FliS is a bacterial flagellar protein, best known as a chaperone for flagellin. The site in question lay mostly along its helices and took in a few neighbouring loop residues.

Target sequence: MQNYTTLNNRRPNMNPYLVKDILEATQQQLVIKLYDLAIVSCKKHELRKTNNAIQALIDALNFEEENASQIATGLFKLYKYCQDQMRNSNYPIVVRILSELRESWVSVFNNN

Starting nanobody sequence: QVQLVESGGGLVQPRGSLRLSCAASGFTISSYIVSWYRQAPGKEREMVSTIFRSDDLTNYSDSVKGRFTISRDNAKNTVYLHMNSLKPEDTAVYYCNALRRGRNPWGQGTQVTVSS

The two are predicted to dock like this:
Amino acid sequence: MQNYTTLNNRRPNMNPYLVKDILEATQQQLVIKLYDLAIVSCKKHELRKTNNAIQALIDALNFEEENASQIATGLFKLYKYCQDQMRNSNYPIVVRILSELRESWVSVFNNN
Amino acid sequence: QVQLVESGGGLVQPRGSLRLSCAASGFTISSYIVSWYRQAPGKEREMVSTIFRSDDLTNYSDSVKGRFTISRDNAKNTVYLHMNSLKPEDTAVYYCNALRRGRNPWGQGTQVTVSS
Repeated sequence: MQNYTTLNNRRPNMNPYLVKDILEATQQQLVIKLYDLAIVSCKKHELRKTNNAIQALIDALNFEEENASQIATGLFKLYKYCQDQMRNSNYPIVVRILSELRESWVSVFNNN
Repeated sequence: QVQLVESGGGLVQPRGSLRLSCAASGFTISSYIVSWYRQAPGKEREMVSTIFRSDDLTNYSDSVKGRFTISRDNAKNTVYLHMNSLKPEDTAVYYCNALRRGRNPWGQGTQVTVSS
């Protein structure tokens, strides 16, 4: 478990230009909706719904872009960590992580 | 060769029903997140409904919730949008999109026109 805590403290840099490389522009509405679904269900302590929404975020990651592959890998590890925390009933940390990531995406989309 | 083909659009009266189909070839549609989008003239494309890989998870925009139902038939490799209680504001080109790990095919679109 120490490895997950250490990795969690080194969250990916959500630079707007690098974030756009890992998420195709047509998926902006889907990603924001997935964060909202996961956050709401996590606040309700709904393990299955939360982890399914996080799994959909994992499924949407694009690892093919060379300059953004390290950021996509960091997001993958952070999403897996959230799924593990849900299994341990550690809901507040999952809400915090997903809310911070959501705000980073919103900032990217607003700055075009 | 990966392809999505929409069908089932047409002209329909208000309060009428249509079923749109999104048939996949070259890949297994149940392995993808599948969304219906629509675009009316002069407007941005908006998400209407999504079916995720998990069979327990679907999503609808507020404007269609309770009227539209998304479903998947794995044997036919097809996703459907069942549209009921149609309104003139539902008039648009409807597009199907599938997404998985950097693969993001779109269909060509099918026109739905709800007469006033």

Residues are numbered sequentially along each chain, without an antibody numbering scheme. Every structure and binding outcome here was computed rather than measured.

In the starting model, the nanobody's CDR2 loop covered the target's Leu30, Leu34 and Ala56 and reached its charged Arg48 and Asp59. CDR3 lay against the target's Glu24, Gln27, Asp59 and Ala60, while framework residues met the stretch from Thr26 to Lys33. Each candidate was made from the best design so far, called the reference, and compared with it. All edits were to the binder.

The first candidate changed aspartate 55 to glycine in CDR2, and predicted binding was reduced. The aspartate had formed a salt bridge with the target's Arg48. Glycine cannot supply that charge and also loosens the backbone, either of which may have mattered. The variant could not be placed on the target with confidence.

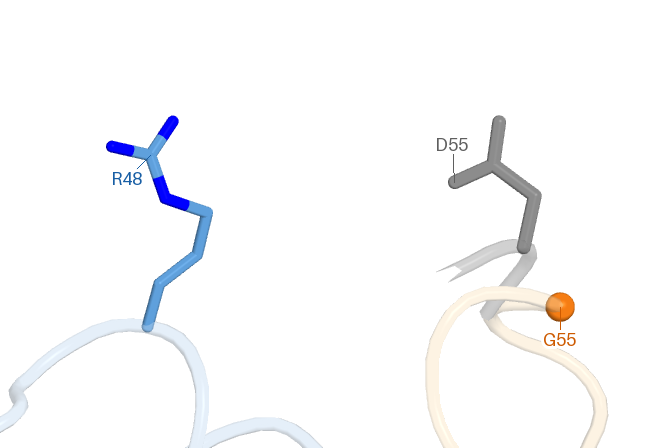
Aspartate 55 to glycine near the target's Arg48, with the old side chain in gray, the new one in orange and target residues in blue. These views use one predicted model apiece and draw its polar contacts as dashes; the text follows the consensus of the predictions, so the two can differ.

Changing glycine 102 to proline in CDR3 was computed to be unfavorable. The glycine had only grazed the target's Leu61 and Asn62, and no reliable binding position emerged for the variant. Proline restricts the backbone, so it may have disturbed the loop's shape.

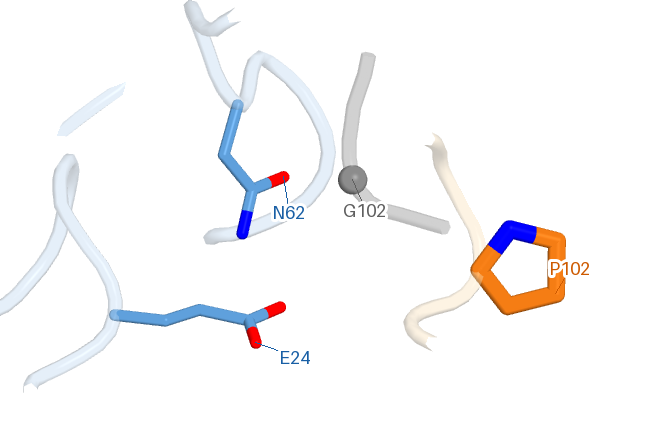
Glycine 102 to proline, overlaid on the reference pose, with the target's Glu24 and Asn62.

Next came glycine 102 to serine, which gave a predicted loss and an uncertain placement. Serine is small and far less restrictive than proline, which suggested that the position needed either glycine's backbone freedom or its lack of a side chain.

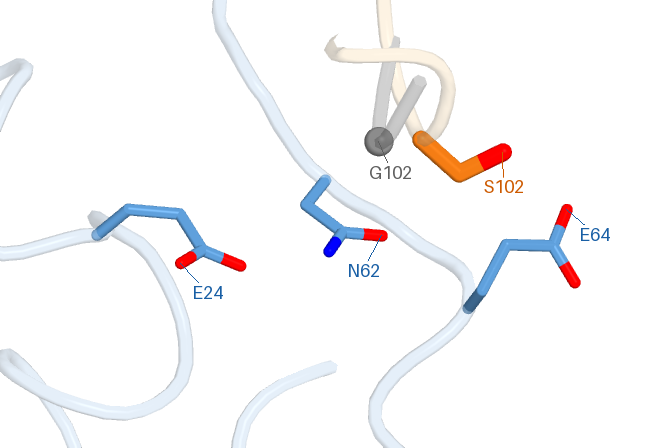
Glycine 102 to serine, with the target's Glu24, Asn62 and Glu64.

A candidate pairing aspartate 56 to serine in CDR2 with asparagine 104 to leucine in CDR3 was expected to be a weaker binder. Asp56 had no consistent contact at this stage, whereas Asn104 hydrogen-bonded to the target's Glu24 and Gln27. Leucine's side chain cannot make such bonds, so it was the likelier cause, though the edits were not separated and the variant's pose was unreliable.

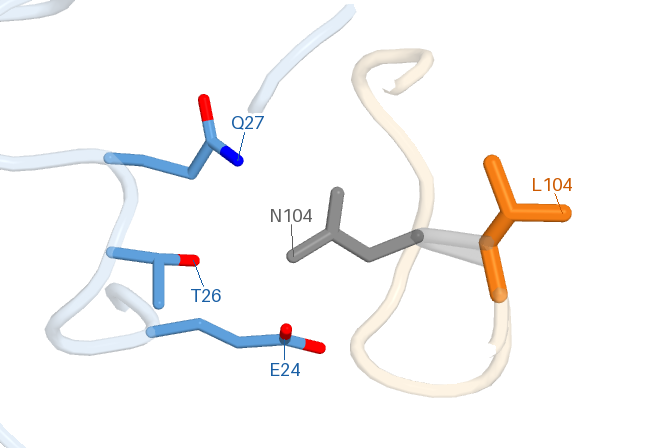
Asparagine 104 to leucine, overlaid on the reference pose, with the target's Glu24, Thr26 and Gln27.

For arginine 101 to serine, also in CDR3, the predicted effect was negative. The arginine had rested against the target's Asp59, and their backbones shared a hydrogen bond. Serine could in principle keep that bond, yet the model found no convincing fit, suggesting that the long side chain helped seat the loop.

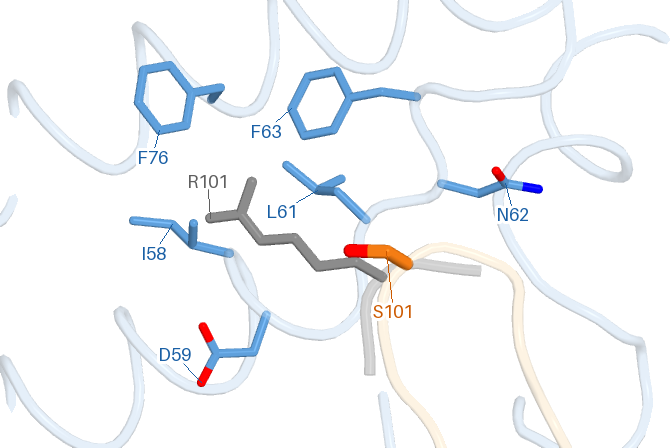
Arginine 101 to serine, with target residues including Ile58, Asp59 and Phe63.

With glycine 102 to glutamine, predicted binding was reduced, and the pose was again in doubt. A rigid ring, a small polar group and a long flexible one had now all fared worse than glycine. Its value probably lay in loop shape or clearance, since it hardly met the target.

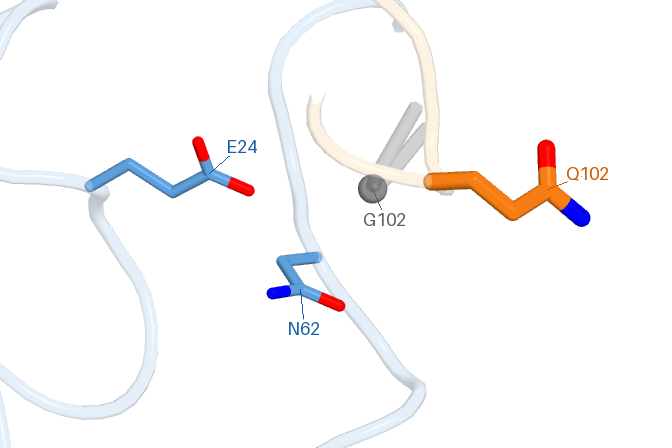
Glycine 102 to glutamine, overlaid on the reference pose, with the target's Glu24 and Asn62.

Editing arginine 53 to tyrosine and serine 54 to histidine in CDR2 left predicted binding essentially unchanged. Tyrosine traded a salt bridge with the target's Asp59 for a hydrogen bond to it, and leaned on both Gln55 and Asp59. Histidine lost the serine's hydrogen bond to the target's Asn52. The changes may have offset each other or simply mattered little, and the starting design remained the reference.

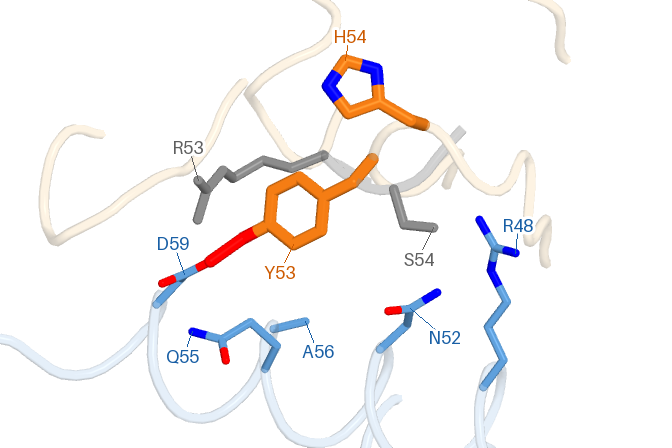
Arginine 53 to tyrosine and serine 54 to histidine, with target residues including Asn52, Gln55 and Asp59.

Phenylalanine 52 to isoleucine, in CDR2, produced a large predicted gain. The ring had covered the target's Leu30, Leu34 and Ala56. Isoleucine gave up Leu30 but kept the other two, and the binder's Leu57 came to rest on the target's Ala53. A smaller hydrophobic side chain may have let the loop settle more comfortably against the helices. This candidate became the reference.

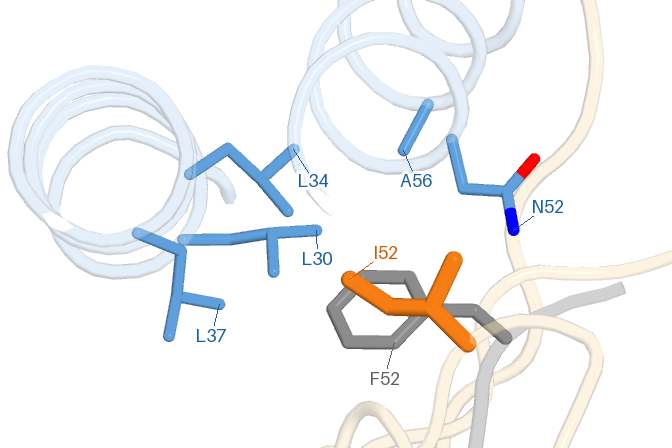
Phenylalanine 52 to isoleucine, with target residues including Leu30, Leu34 and Ala56.

The combination of isoleucine 52 to tryptophan and asparagine 59 to glutamate, both in CDR2, was computed to be unfavorable. Tryptophan met the target's Leu34 and Ala56 just as isoleucine had, and the binder's Ser54 gained a hydrogen bond to the target's Asn52. However, glutamate only brushed the target's Lys33 and Leu37, where asparagine had fitted closely, and made no salt bridge with the lysine. Extra bulk at 52 or a charge beside a leucine could each explain the result.

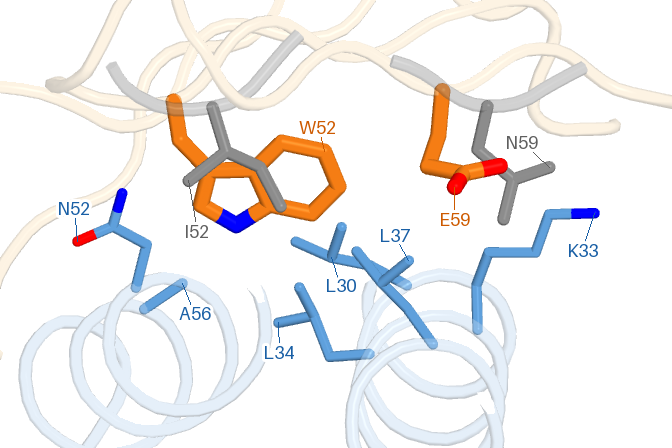
Isoleucine 52 to tryptophan and asparagine 59 to glutamate, with target residues including Lys33, Leu34, Leu37 and Ala56.

Predicted binding was improved by leucine 57 to valine in CDR2 together with arginine 100 to phenylalanine in CDR3. The leucine had pressed on the target's Asn52 and Ala53, while the shorter valine only skimmed Leu37 and Asn52. Phenylalanine lay against the target's Asp59, which the arginine had scarcely reached, and the binder's Ile52 shifted from the target's Leu34 to its Asn52. Less crowding in one loop or better packing in the other could have been responsible, and both edits entered the reference.

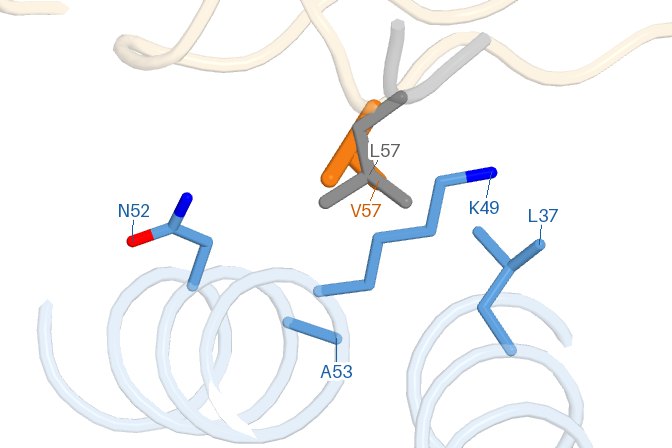
Leucine 57 to valine, with the target's Leu37, Lys49, Asn52 and Ala53.

Reverting isoleucine 52 to phenylalanine brought a large predicted loss. Isoleucine had sat on the target's Asn52 and Ala56, whereas the ring spread across Leu30, Leu34, Leu37 and Ala56. The binder's Arg53 and Val57 picked up contacts too, so the amount of contact did not explain the outcome. Isoleucine had now outranked phenylalanine in two backgrounds, suggesting that an aromatic ring was too bulky or the wrong shape here.

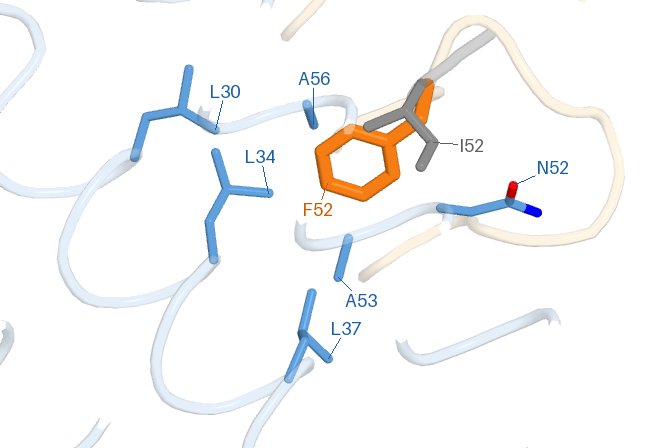
Isoleucine 52 to phenylalanine, with target residues including Leu30, Leu34, Leu37 and Ala56.

The candidate carrying asparagine 59 to leucine was expected to be a stronger binder. In the reference, asparagine leaned only on the target's Lys33. Leucine kept that contact and extended to Leu34 and Leu37, and the binder's Val57 also settled on Leu37, although the framework's Arg45 lost a backbone hydrogen bond to the target's Gln29. Two leucines and the hydrocarbon stem of a lysine make a greasy surface, which plausibly suited leucine better than a polar amide. The edit was carried forward.

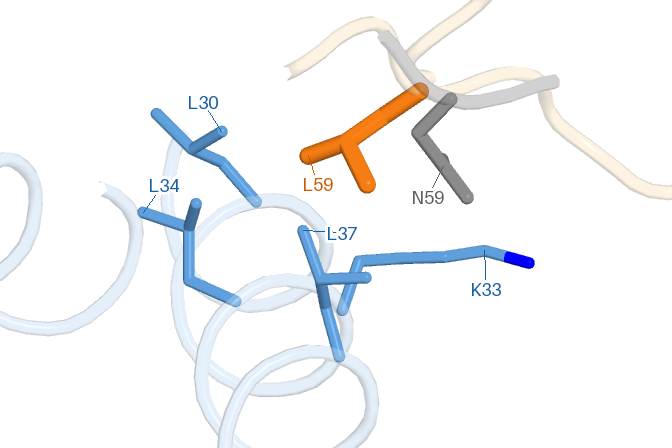
Asparagine 59 to leucine, with the target's Leu30, Lys33, Leu34 and Leu37.

Threonine 50 to isoleucine plus serine 54 to threonine, both in CDR2, had a strongly negative predicted effect. Position 50 still touched the target's Leu30, and position 54 kept its hydrogen bond to the target's Asn52 but no longer nestled against it. Elsewhere, the binder's Ile33 and Met47 came away from Leu30, and its Leu59 from Leu34. The added bulk may have propped the surfaces apart, though neither edit was tested alone.

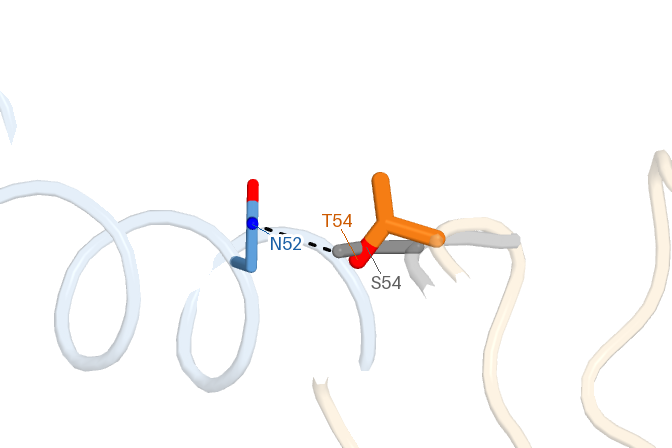
Serine 54 to threonine, with the target's Asn52.

Aspartate 56 to glutamate was computed to be about neutral. By this point Asp56 formed a salt bridge with the target's Arg48, and the longer glutamate preserved it. The pairing apparently tolerated either length, and the reference kept its aspartate.

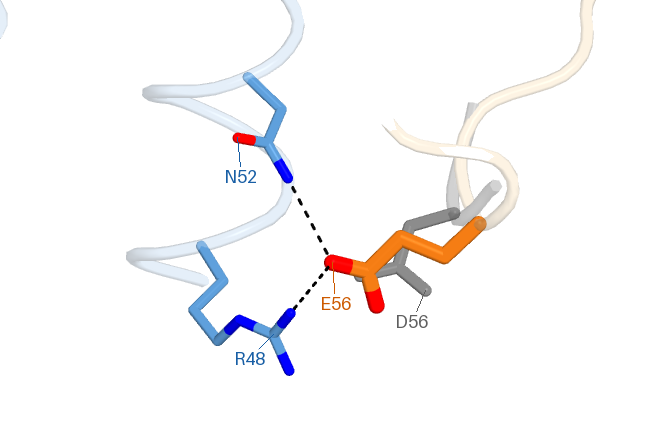
Aspartate 56 to glutamate, with the target's Arg48 and Asn52.

A candidate with glycine 102 to phenylalanine and asparagine 104 to aspartate was expected to be a much weaker binder. It had no trustworthy pose, so any explanation rests on the old contacts. Phenylalanine added a large ring where even serine had been unfavorable. Aspartate removed the amide that hydrogen-bonded to the target's Glu24 and Gln27, and would put a negative charge beside that glutamate. Either edit, or both, could account for the loss.

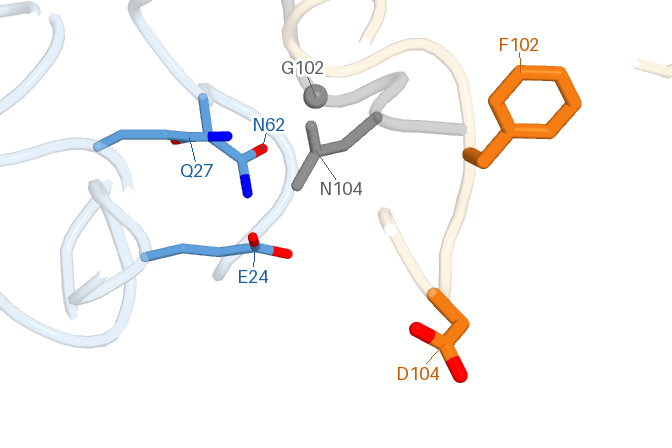
Glycine 102 to phenylalanine and asparagine 104 to aspartate, overlaid on the reference pose, with the target's Glu24, Gln27 and Asn62.

After arginine 53 to alanine, predicted binding was about the same, and the reference stood. The salt bridge to the target's Asp59 vanished with nothing in its place. As the earlier tyrosine variant had hinted, this bridge seemed dispensable, perhaps because water competes well for such charges.

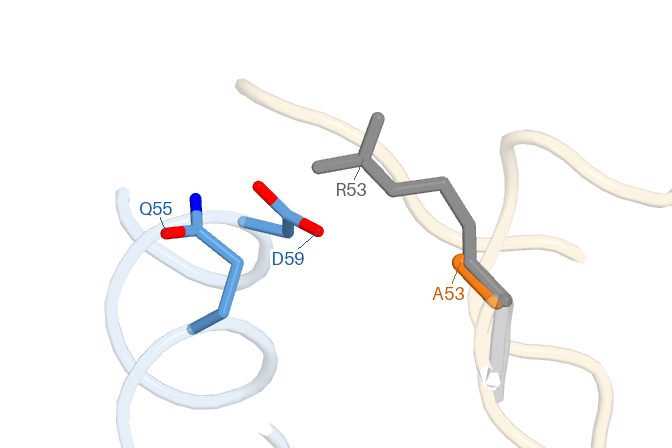
Arginine 53 to alanine, with the target's Gln55 and Asp59.

Changing both valine 57 and leucine 59 to phenylalanine gave a predicted loss. Phe57 reached beyond the target's Leu37 to Lys49, Asn52 and Ala53, while Phe59 added Leu30 to the leucine's partners. Hydrogen bonds appeared from the binder's Arg45 and Asn97, but its Ile52 lost touch with the target's Asn52, and its Leu99 with Gln27. The rings may have enlarged their own footprint at the expense of the overall fit.

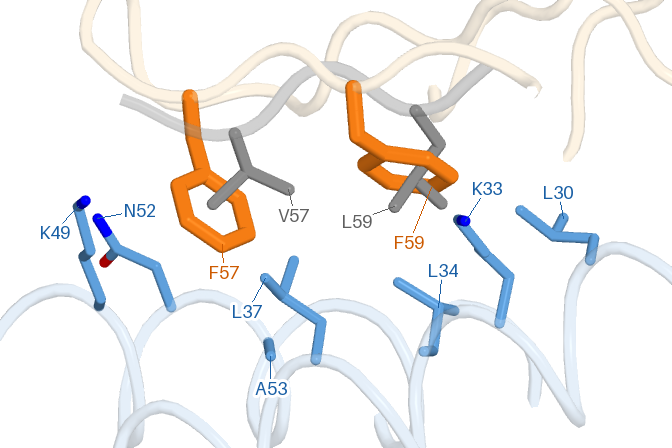
Valine 57 and leucine 59 to phenylalanine, with target residues including Leu30, Leu37, Lys49 and Asn52.

The best design overall therefore carried phenylalanine 52 to isoleucine, leucine 57 to valine, asparagine 59 to leucine and arginine 100 to phenylalanine. Its interface was modelled with confidence, and its predicted binding was greatly improved over the start.

Final nanobody sequence: QVQLVESGGGLVQPRGSLRLSCAASGFTISSYIVSWYRQAPGKEREMVSTIIRSDDVTLYSDSVKGRFTISRDNAKNTVYLHMNSLKPEDTAVYYCNALFRGRNPWGQGTQVTVSS

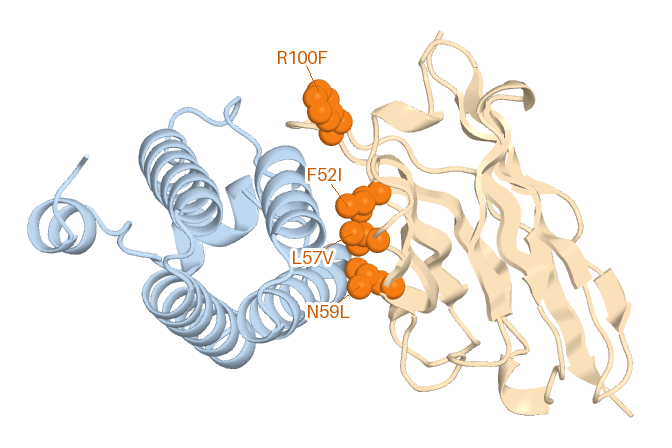
The final complex, with the target in pale blue, the binder in pale orange and the side chains that differ from the start as orange spheres.

On this target, the predictions favor moderately sized aliphatic side chains in CDR2. The clearest cases are isoleucine at binder position 52, over the target's Asn52 and Ala56, and leucine at 59, against its Lys33, Leu34 and Leu37. Val57 and Phe100 are supported only as a pair. The binder's Ile33, Met47 and Thr50 complete the cover over the target's Leu30, and an acidic CDR2 side chain pairs with its Arg48, while binder position 53 appears to need no charge.

In CDR3, the predictions favor keeping Arg101 against the target's Asp59, glycine at 102 and, less certainly, Asn104 for hydrogen bonds to the target's Glu24 and Gln27. They argue against phenylalanine at 52, paired rings at 57 and 59, enlarging 50 and 54 together, and glycine in place of Asp55, and they consistently disfavor adding a side chain at 102.